Designing a minibinder against yeast Sfh5

The binder covered a largely hydrophobic surface of Sfh5, a phosphatidylinositol transfer protein from budding yeasts. Nonpolar side chains from helices, strands and loops lined the site, and a lysine-bearing helix ran along one edge. The structures and binding effects described here were all predicted by computer, and none was measured.

Target sequence: MSTPEEQEKLVNQFVEQFPDIVEEADYDELWGNQLDPKGSYYKESIAKKLATKFLRANRWDLELAKEQLKNTLIWRKEFNPLSAGFREKHDEKFDVLGVITYHSEQTVPNIKLINWNLYGNVKEPRTIFEDLPTFMRWRVGLMEQALQMLNFEDDTNEYMVQIHDYKNVAFLKLDPSVKKGSKSVIEIFTSYYPEVMSRKYFVNVPLILSWVYTLVKTFVPKETSRKFQVLSNSKDVGSSLGDLVPTDYGGKGKKLEDQRFNFNKTGREAVLSDYAAYLLQKQFTEELD

Starting binder, 63 residues: MDKKLKILRKFAKKLDDEADKMEDRSDGDDDDDDGDLYVILYIALNILLSILKDTDDDDDDDD

Computed backbone of the complex, before any changes:
Amino acid sequence: MSTPEEQEKLVNQFVEQFPDIVEEADYDELWGNQLDPKGSYYKESIAKKLATKFLRANRWDLELAKEQLKNTLIWRKEFNPLSAGFREKHDEKFDVLGVITYHSEQTVPNIKLINWNLYGNVKEPRTIFEDLPTFMRWRVGLMEQALQMLNFEDDTNEYMVQIHDYKNVAFLKLDPSVKKGSKSVIEIFTSYYPEVMSRKYFVNVPLILSWVYTLVKTFVPKETSRKFQVLSNSKDVGSSLGDLVPTDYGGKGKKLEDQRFNFNKTGREAVLSDYAAYLLQKQFTEELD
Amino acid sequence: MDKKLKILRKFAKKLDDEADKMEDRSDGDDDDDDGDLYVILYIALNILLSILKDTDDDDDDDD
């Protein structure tokens, strides 16, 4: 167990090693932020917060945190998540699956930004999940859009809420690619997006699962247990997220479609950091050569 | 190794194996009551995997 003083030392040590990590990965962008301290877009406060997130994800083990960050930067260089979120067009069929809402008037820390996953809106899962690479470009892109709405200099807006809604999910019984797709999403988000979720809700699940997961939560550490809510009725969400969520989720808010913040509808430039915009412009210019 | 977490990992593997068996033996008939069970297993597996992957966060006993 590390003390606050030991944690601060580890963060400083980690940030001091960013130049070496960036050199080894040959890439310095993380969630729209520059990690090379010589770069014009570098902000030390953000670098320390991002370092803290990777340390937290690795139980404050510096070498494991360094390895995860390096692997994340290597993956980002190869996958290009910024392009997936802000340059590429995705098939409109995906729009029904994912919604982002942002509640600037929310006063409770770290629940302003909500990513909604609406699994019951898919009628034909093979059209969504059989082409896993295409689905993953869309899904990672949605995560990147959400991340640009966070502020890593603001402890009250550095995490988002994730909601998984299983209402009307009959399609799952027919297609093994759905299970494979879900596992791939979990693996990528755990590997390359550590410590970005404050809470996860699984709602409109079969009642038996709400009871089973009350028991399962006694098998995990208390901090993990606090992050997860498994609810048979989506209207129980409002008791913890408040009145801004839609009435279908126990709040007093407008329907999700009226709250939807989606970069395809609001414009890509609305959420881009300056460094992300610079990198995307640079990539576009190089492709014309 | 935390004995409770090891139990949960075995549970996740059993759910995964049972879902695979149902996938292998299904002919896609929507009338099958086993299809409803498959949906339950799939949701349970997703939640459990999410919890287990997140359990690598800092989990101080004295928090």
């Amino acid at each position: 167990m590390s003390t606050p003083e030991e944690q601060e030392k580890l963060v400083n040590q980690f940030v001091e090693q960013f130049p070496d990590i960036v050199e080894e990965a040959d890439y310095d962008e993380l969630w729209g932020n520059q990690l090379d301290p010589k770069g014009s877009y570098y902000k030390e406060s953000i670098a320390k917060k991002l370092a803290t997130k990777f340390l937290r994800a690795n139980r404050w083990d510096l070498e494991l945190a360094k390895e995860q960050l390096k692997n994340t930067l290597i993956w980002r260089k190869e996958f290009n998540p910024l392009s997936a979120g802000f340059r590429e067009k995705h098939d409109e069929k995906f729009d029904v699956l994912g919604v982002i809402t942002y509640h600037s008037e929310q006063t409770v820390p770290n629940i302003k930004l909500i990513n909604w996953n609406l699994y019951g809106n898919v009628k034909e899962p093979r059209t969504i999940f059989e082409d896993l690479p295409t689905f993953m470009r869309w899904r990672v892109g949605l995560m990147e859009q959400a991340l640009q709405m966070l502020n890593f200099e603001d402890d009250t807006n550095e995490y988002m809420v994730q909601i998984h809604d299983y209402k009307n999910v009959a399609f799952l019984k027919l297609d093994p690619s759905v299970k494979k797709g879900s596992k791939s999403v979990i693996e990528i988000f755990t590997s390359y997006y550590p410590e970005v979720m404050s809470r996860k809700y699984f709602v409109n699940v079969p009642l038996i699962l709400s009871w089973v997961y009350t028991l399962v939560k006694t098998f995990v550490p208390k901090e993990t247990s606090r992050k997860f809510q498994v609810l048979s009725n989506s209207k129980d969400v409002g008791s913890s997220l408040g009145d801004l969520v839609p009435t279908d989720y126990g709040g007093k808010g407008k329907k999700l479609e009226d709250q939807r913040f989606n970069f395809n509808k609001t414009g890509r430039e609305a959420v881009l950091s300056d460094y992300a915009a610079y990198l995307l412009q640079k990539q576009f210019t190089e492709e014309l050569d | 190794m935390d004995k409770k977490l090891k139990i949960l990992r075995k549970f996740a593997k059993k759910l995964d194996d049972e879902a695979d068996k149902m996938e292998d033996r299904s002919d896609g008939d929507d009338d099958d009551d086993d299809g409803d069970l498959y949906v339950i297993l799939y949701i349970a597996l997703n939640i459990l995997l999410s919890i287990l992957k997140d359990t690598d966060d800092d989990d101080d006993d004295d928090d």

The binder's second helix lay across the target's Tyr166, Phe202, Leu209 and Tyr213. Its first helix touched the target's Val216 and Phe219 and, further along, formed salt bridges with Lys179 and Lys183. Every change below was made in the binder, on the current lead, and judged against that lead.

1. The first round, p.Asp16Tyr/p.Ile47Val/p.Ser50Thr/p.Lys53Trp, gave a large predicted loss. Asp16 had paired with the target's Lys179 and Lys183, and Lys53 with its Glu187, while Ile47 had rested on its Phe202, Tyr213 and Val230 and Ser50 had hydrogen-bonded to its Lys200. The variant could not be placed reliably. Trading complementary charges for bulky rings may have hurt, but no single change could be blamed.

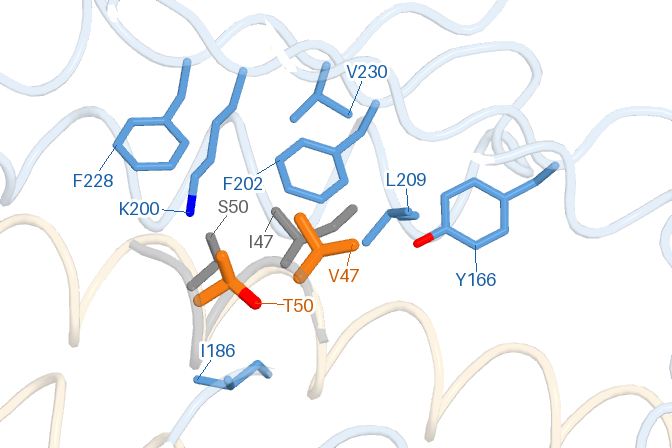
The p.Ile47Val/p.Ser50Thr changes near the target's Phe202, Phe228 and Val230, with old side chains gray, new ones orange and target residues blue. Here and below, any dashes link polar atoms that lie close in one sampled model; the text goes by what most predictions agree on, which may be fewer bonds.

2. With p.Ala44Leu, computed binding went up, and the variant became the current lead. Alanine had touched the target's Leu209 and made a backbone hydrogen bond to Tyr213; leucine kept Leu209 and reached Val212 instead. The binder's Leu48 and Ile51 also settled against the target's Val216 and Val220, and Lys4 bonded to the backbone of target Thr218, though Ser50 lost its hydrogen bond. The larger side chain probably filled this nonpolar patch more fully.

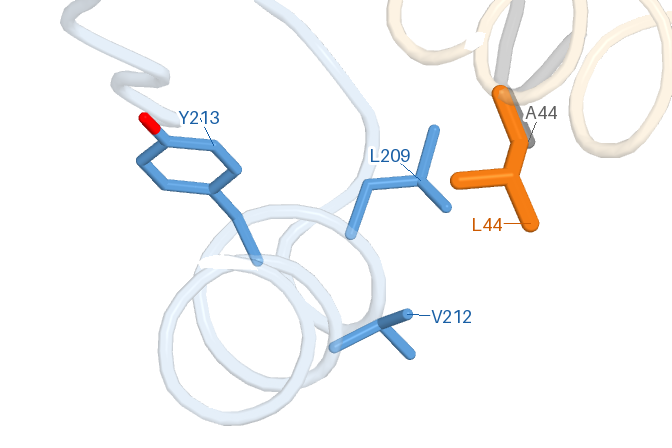
The p.Ala44Leu change beside the target's Leu209, Val212 and Tyr213.

3. The change p.Val39Asp was predicted to be deleterious. Valine had leaned on the target's Val169, whereas aspartate only grazed Val169, Ala170 and Phe171. A carboxylate is costly to strip of water, and this nonpolar loop presumably offered little in return.

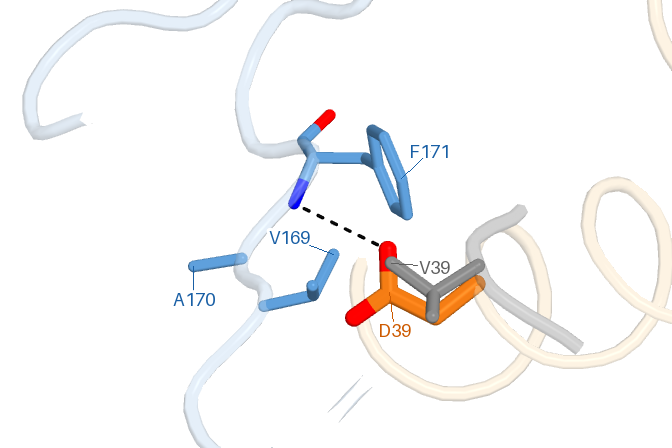
The p.Val39Asp change beside the target's Val169, Ala170 and Phe171.

4. Computed binding went down with p.Ser26Asn/p.Leu45Ala. Ser26 had touched the target's Leu174, and Leu45 had lain against its Lys179; neither replacement held a stable contact. Ser50 regained its hydrogen bond, but the binder's Lys53 let go of the target's Ile186 and Glu187. Lysine has a long hydrocarbon stem, and alanine was probably too short to cover it, although that effect was not tested alone.

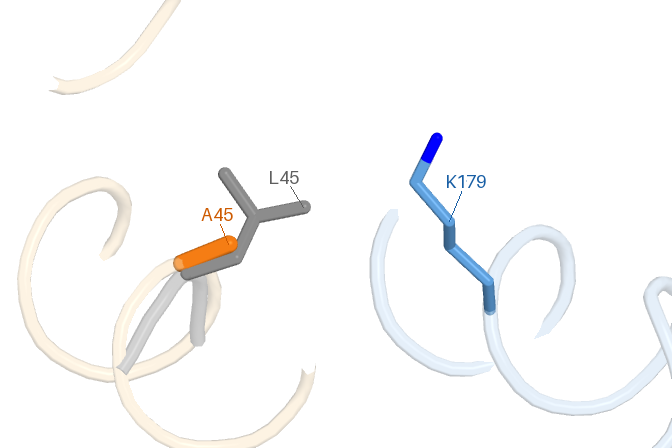
The p.Leu45Ala change next to the target's Lys179.

5. The p.Ser26Trp/p.Tyr38Arg variant was predicted to bind worse. Both original residues had contacted the target's Leu174. Arginine stayed there, while tryptophan lay against Asp175 instead. The binder's Asp16 gained a backbone hydrogen bond to target Lys179, but Tyr42 exchanged packing on target Ser182 for Leu174, and Leu44 lost target Val212. The second helix may have been nudged out of its best seating.

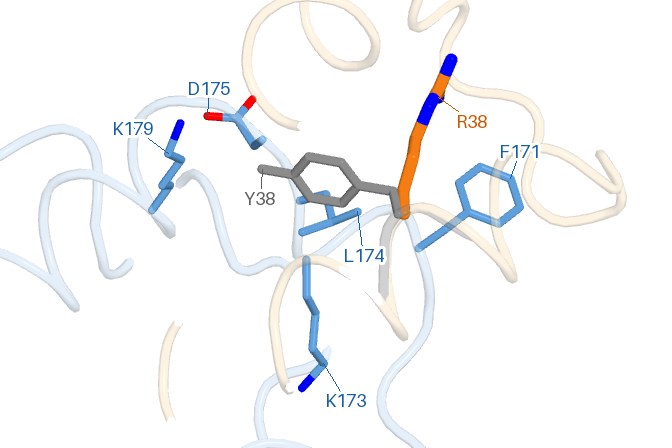
The p.Tyr38Arg change among the target's Phe171, Leu174 and Asp175.

6. A large predicted loss followed p.Leu8Phe/p.Tyr38Leu/p.Ile43Met/p.Asn46Ser. Leu8 had sat on the target's Val216 and Phe219, Tyr38 on its Leu174, and Ile43 among its Tyr166, Val205 and Leu209, while Asn46 had been at the fringe of contact. No dependable complex emerged. The first three replacements were all hydrophobic, which hinted that shape mattered as well as greasiness.

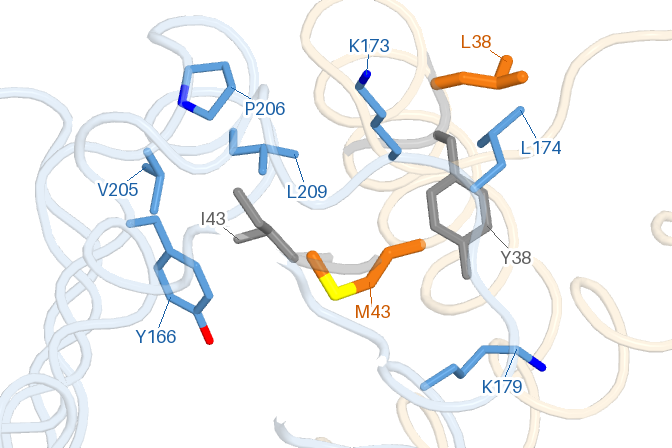
The p.Ile43Met/p.Tyr38Leu changes, overlaid on the earlier design's pose, near the target's Tyr166, Leu174, Val205 and Leu209.

7. The conservative pair p.Ile47Val/p.Leu48Ile was predicted to be deleterious. Val47 kept the target's Phe202 and Val230 and added Tyr213, and Ile48 still met its Val216. The binder's Lys4 lost its hydrogen bond to target Thr218, but otherwise the contacts explained little of the result.

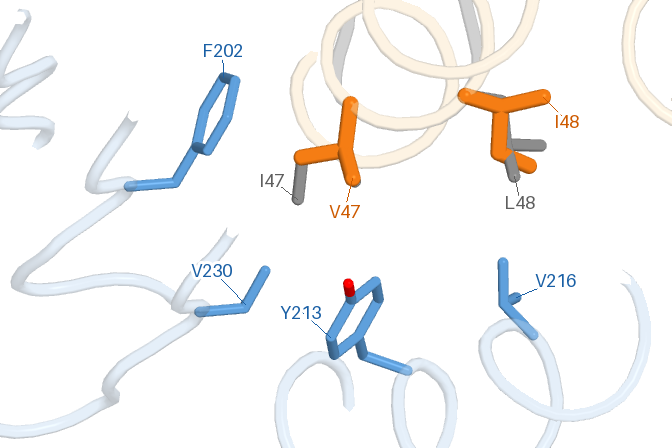
The p.Ile47Val/p.Leu48Ile changes against the target's Phe202, Tyr213, Val216 and Val230.

8. With p.Lys4Arg/p.Asp34Met/p.Tyr38Val/p.Asp58Glu, computed binding fell steeply. Arg4 reproduced lysine's contacts with the target's Thr218 and Phe219, and Val38 still touched its Leu174. Met34 lost aspartate's faint contact with that leucine, while Glu58 traded a brush with target Leu64 for a salt bridge to target Arg59. Amid other shifts, the binder's Ala19 and Leu44 lost the target's Lys179 and Val212, respectively. The new salt bridge did not rescue the design, and the contacts did not account for so large a drop.

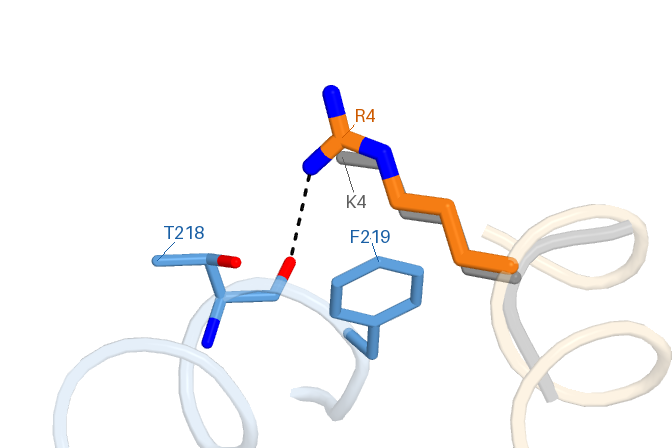
The p.Lys4Arg change beside the target's Thr218 and Phe219.

9. The combination p.Asp54Met/p.Asp58Val was predicted to be neutral, and the current lead stayed. Asp54 had formed a salt bridge with the target's Lys200 and touched Phe228; methionine gave up the charge pairing but lay against Lys200, Thr224 and Phe228. Position 58 remained marginal, now skimming target Arg59. The salt bridge appeared dispensable, perhaps because packing made up for it.

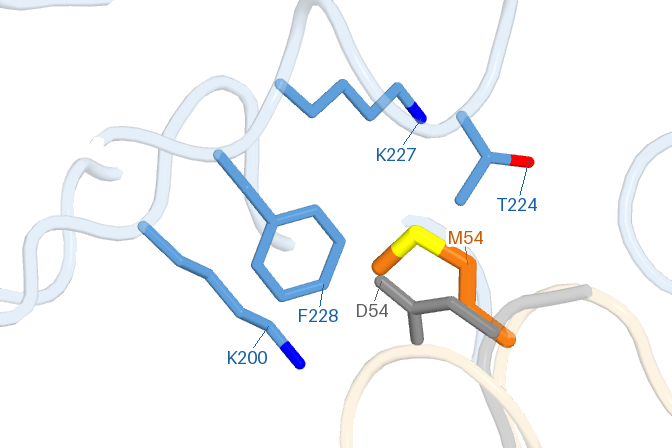
The p.Asp54Met change near the target's Lys200, Thr224 and Phe228.

10. The p.Ala19Val/p.Gly35Arg variant was predicted to bind better and became the current lead. Valine, like alanine, rested on the target's Lys179, and arginine brushed its Leu172 where glycine had brushed Leu174. The binder's Asp16 gained a backbone hydrogen bond to target Lys179, and Asn46 bonded to target Ser182, while Lys4 lost its hydrogen bond and Tyr42 its packing on that serine. Valine may have covered the lysine stem better, and replacing glycine may have steadied the second helix; the two contributions could not be separated.

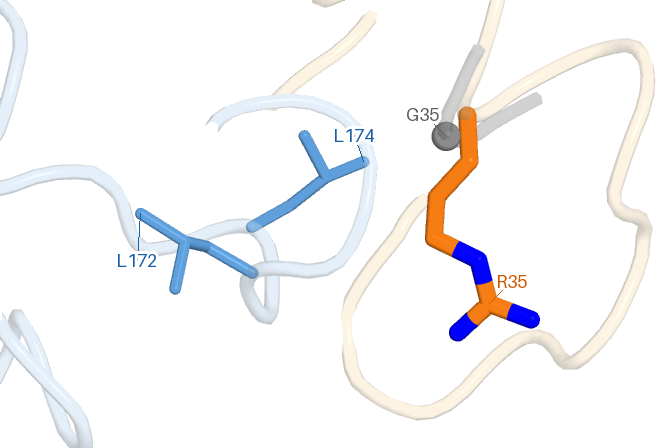
The p.Gly35Arg change near the target's Leu172 and Leu174.

11. The set p.Lys4Met/p.Leu5Phe/p.Ile43Tyr/p.Leu45Asp was predicted to be strongly deleterious. Lys4 and Leu5 had covered the target's Phe219, Val220 and Pro221, Ile43 its Tyr166, Val205 and Leu209, and Leu45 its Lys179. The variant found no convincing placement. Tyrosine may have crowded the space that isoleucine filled, and aspartate, though opposite in charge to Lys179, would have lacked leucine's nonpolar surface.

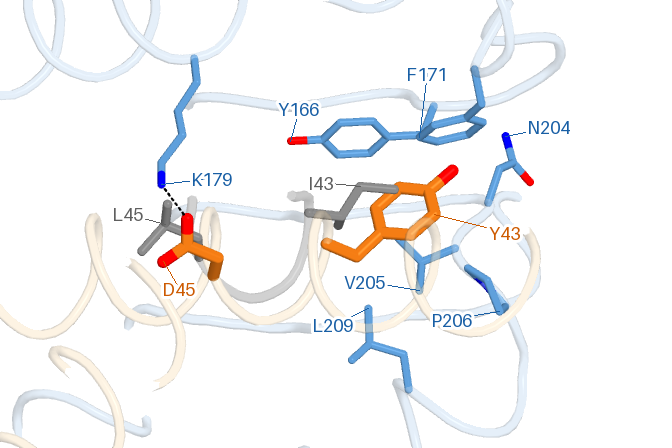
The p.Ile43Tyr/p.Leu45Asp changes near the target's Tyr166, Lys179, Val205 and Leu209.

12. Introducing p.Val39Asp/p.Asp54Tyr produced a predicted loss. Val39 had by now rested on the target's Ala170, and aspartate lay against Phe171 instead. Tyr54 gave up the target's Lys200 and Phe228 without finding a lasting partner. The binder's Arg35 moved onto target Leu172, but Asn46 lost its hydrogen bond and Lys53 its salt bridge. Since p.Val39Asp had been unfavorable alone in round 3, it was the likelier cause.

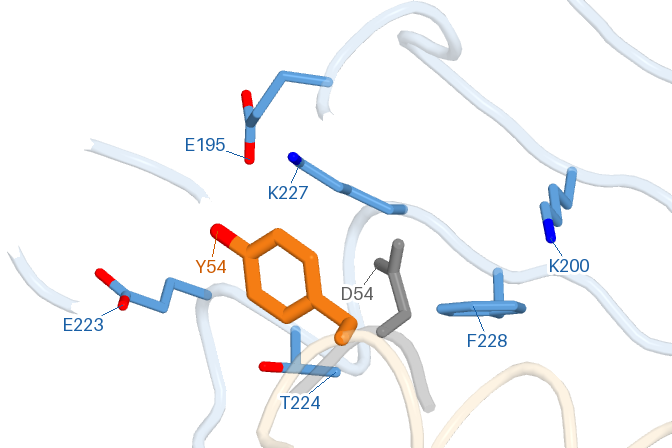
The p.Asp54Tyr change with the target's Lys200, Thr224 and Phe228.

13. On its own, p.Ile43Glu was predicted to bind far worse. Glutamate kept the target's Tyr166 but lost Val205 and Leu209, and the binder's Asn46 no longer bonded to target Ser182. Placing a charge in this hydrophobic cluster probably cost both packing and hydration. Methionine and tyrosine here had also accompanied large predicted losses, consistent with a site suited to a compact, branched hydrocarbon.

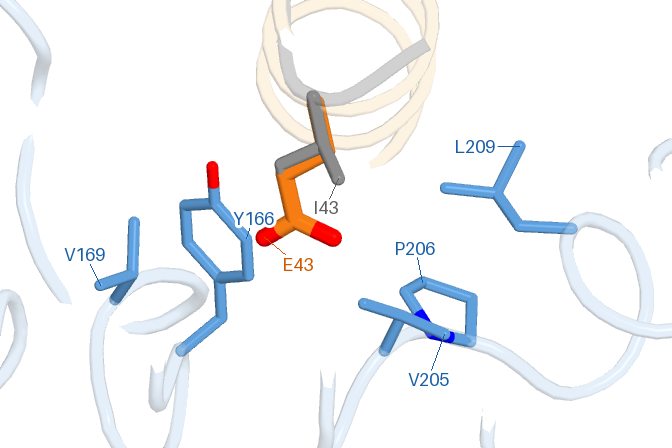
The p.Ile43Glu change among the target's Tyr166, Val205 and Leu209.

14. Computed binding dropped sharply with p.Tyr38Phe/p.Ile40Ala/p.Leu48Asn/p.Asp56His. Tyr38 had contacted the target's Leu174, Ile40 its Pro206, Ile208 and Leu209, and Leu48 its Val216; Asp56 had only skirted the target's Arg56 to Arg59. The binding mode became too uncertain to read. Shrinking position 40 while making position 48 polar plausibly removed too much nonpolar surface.

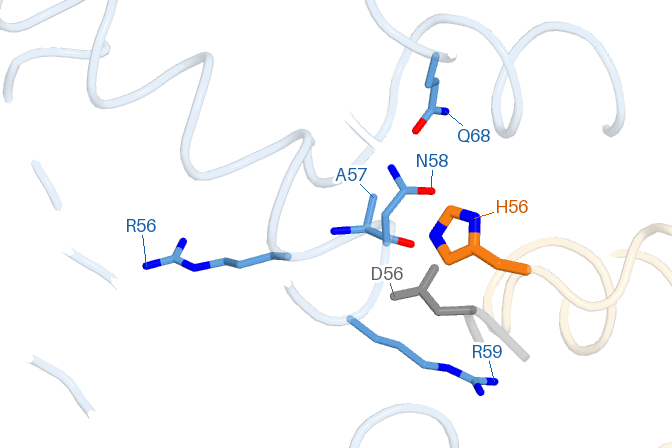
The p.Asp56His change near the target's Arg56, Ala57, Asn58 and Arg59.

15. The changes p.Ile40Thr/p.Tyr42Leu/p.Leu49Phe/p.Asp54Tyr brought a predicted gain and were kept. Thr40 retained the target's Pro206 and Leu209 but not Ile208. Leu42 gave up tyrosine's hydrogen bond to target Ser182 and added Phe171 to its contacts with Val178 and Lys179. Phe49, like leucine, covered the target's Lys183 and Ile186, and Tyr54 left its Lys200 and Phe228 for Lys183. The binder's Tyr38 gained target Phe171 and a hydrogen bond to the backbone of Asp175, and Asp16 packed against target Lys179, while Lys53 lost target Glu187 and Thr190. Better packing around the target's Phe171 and Lys183 may have outweighed the lost polar contacts, but no single change earned the credit.

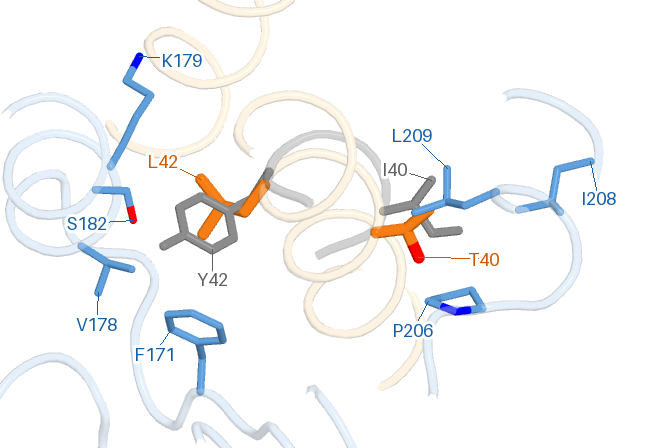
The p.Tyr42Leu/p.Ile40Thr changes near the target's Phe171, Val178, Lys179, Pro206 and Leu209.

The best design overall was that of round 15, carrying p.Ala19Val/p.Gly35Arg/p.Ile40Thr/p.Tyr42Leu/p.Leu44 in place of the original residues, together with p.Leu49Phe/p.Asp54Tyr. Its Leu44 came from p.Ala44Leu in round 2. It was predicted to bind far better than the start, with a confidently modelled interface.

Final sequence: MDKKLKILRKFAKKLDDEVDKMEDRSDGDDDDDDRDLYVTLLILLNILFSILKYTDDDDDDDD

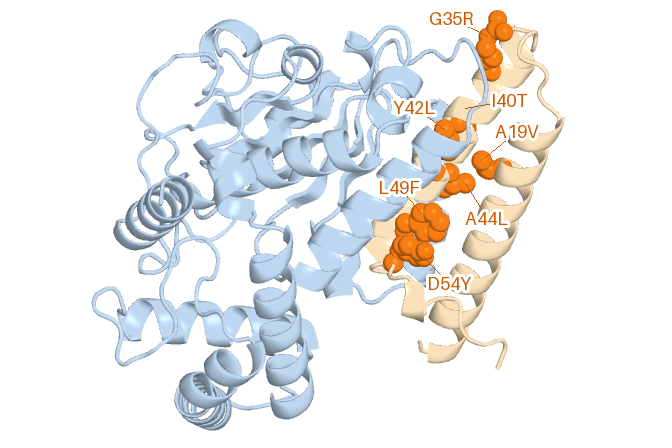
The whole final complex, with the target pale blue, the binder pale orange and the side chains that differ from the start as orange spheres.

Against this target, the predictions favored a well-fitted hydrophobic face on the binder's second helix. The clearest evidence supported isoleucine at 43 among the target's Tyr166, Val205 and Leu209, leucine over alanine at 44 against its Leu209, and valine over aspartate at 39 beside its Val169 and Phe171. Ile47, Leu48 and Ile51 extended that face over the target's Phe202, Tyr213, Val216 and Phe228, and Leu5 and Leu8 of the first helix covered its Val216 to Pro221.

Along the target's Lys179 and Lys183, the favored design combined acidic partners, Asp16 and Asp20, with packing from Val19, Leu42, Leu45, Phe49 and Tyr54, though these were never tested singly. Tyr38 also looked worth keeping, since every variant that replaced it was predicted to bind worse, always alongside other changes. The predictions argued most clearly against acids at binder positions 39 and 43, and more tentatively against small or polar residues at 45 and 48. The salt bridges from binder positions 53 and 54 appeared expendable.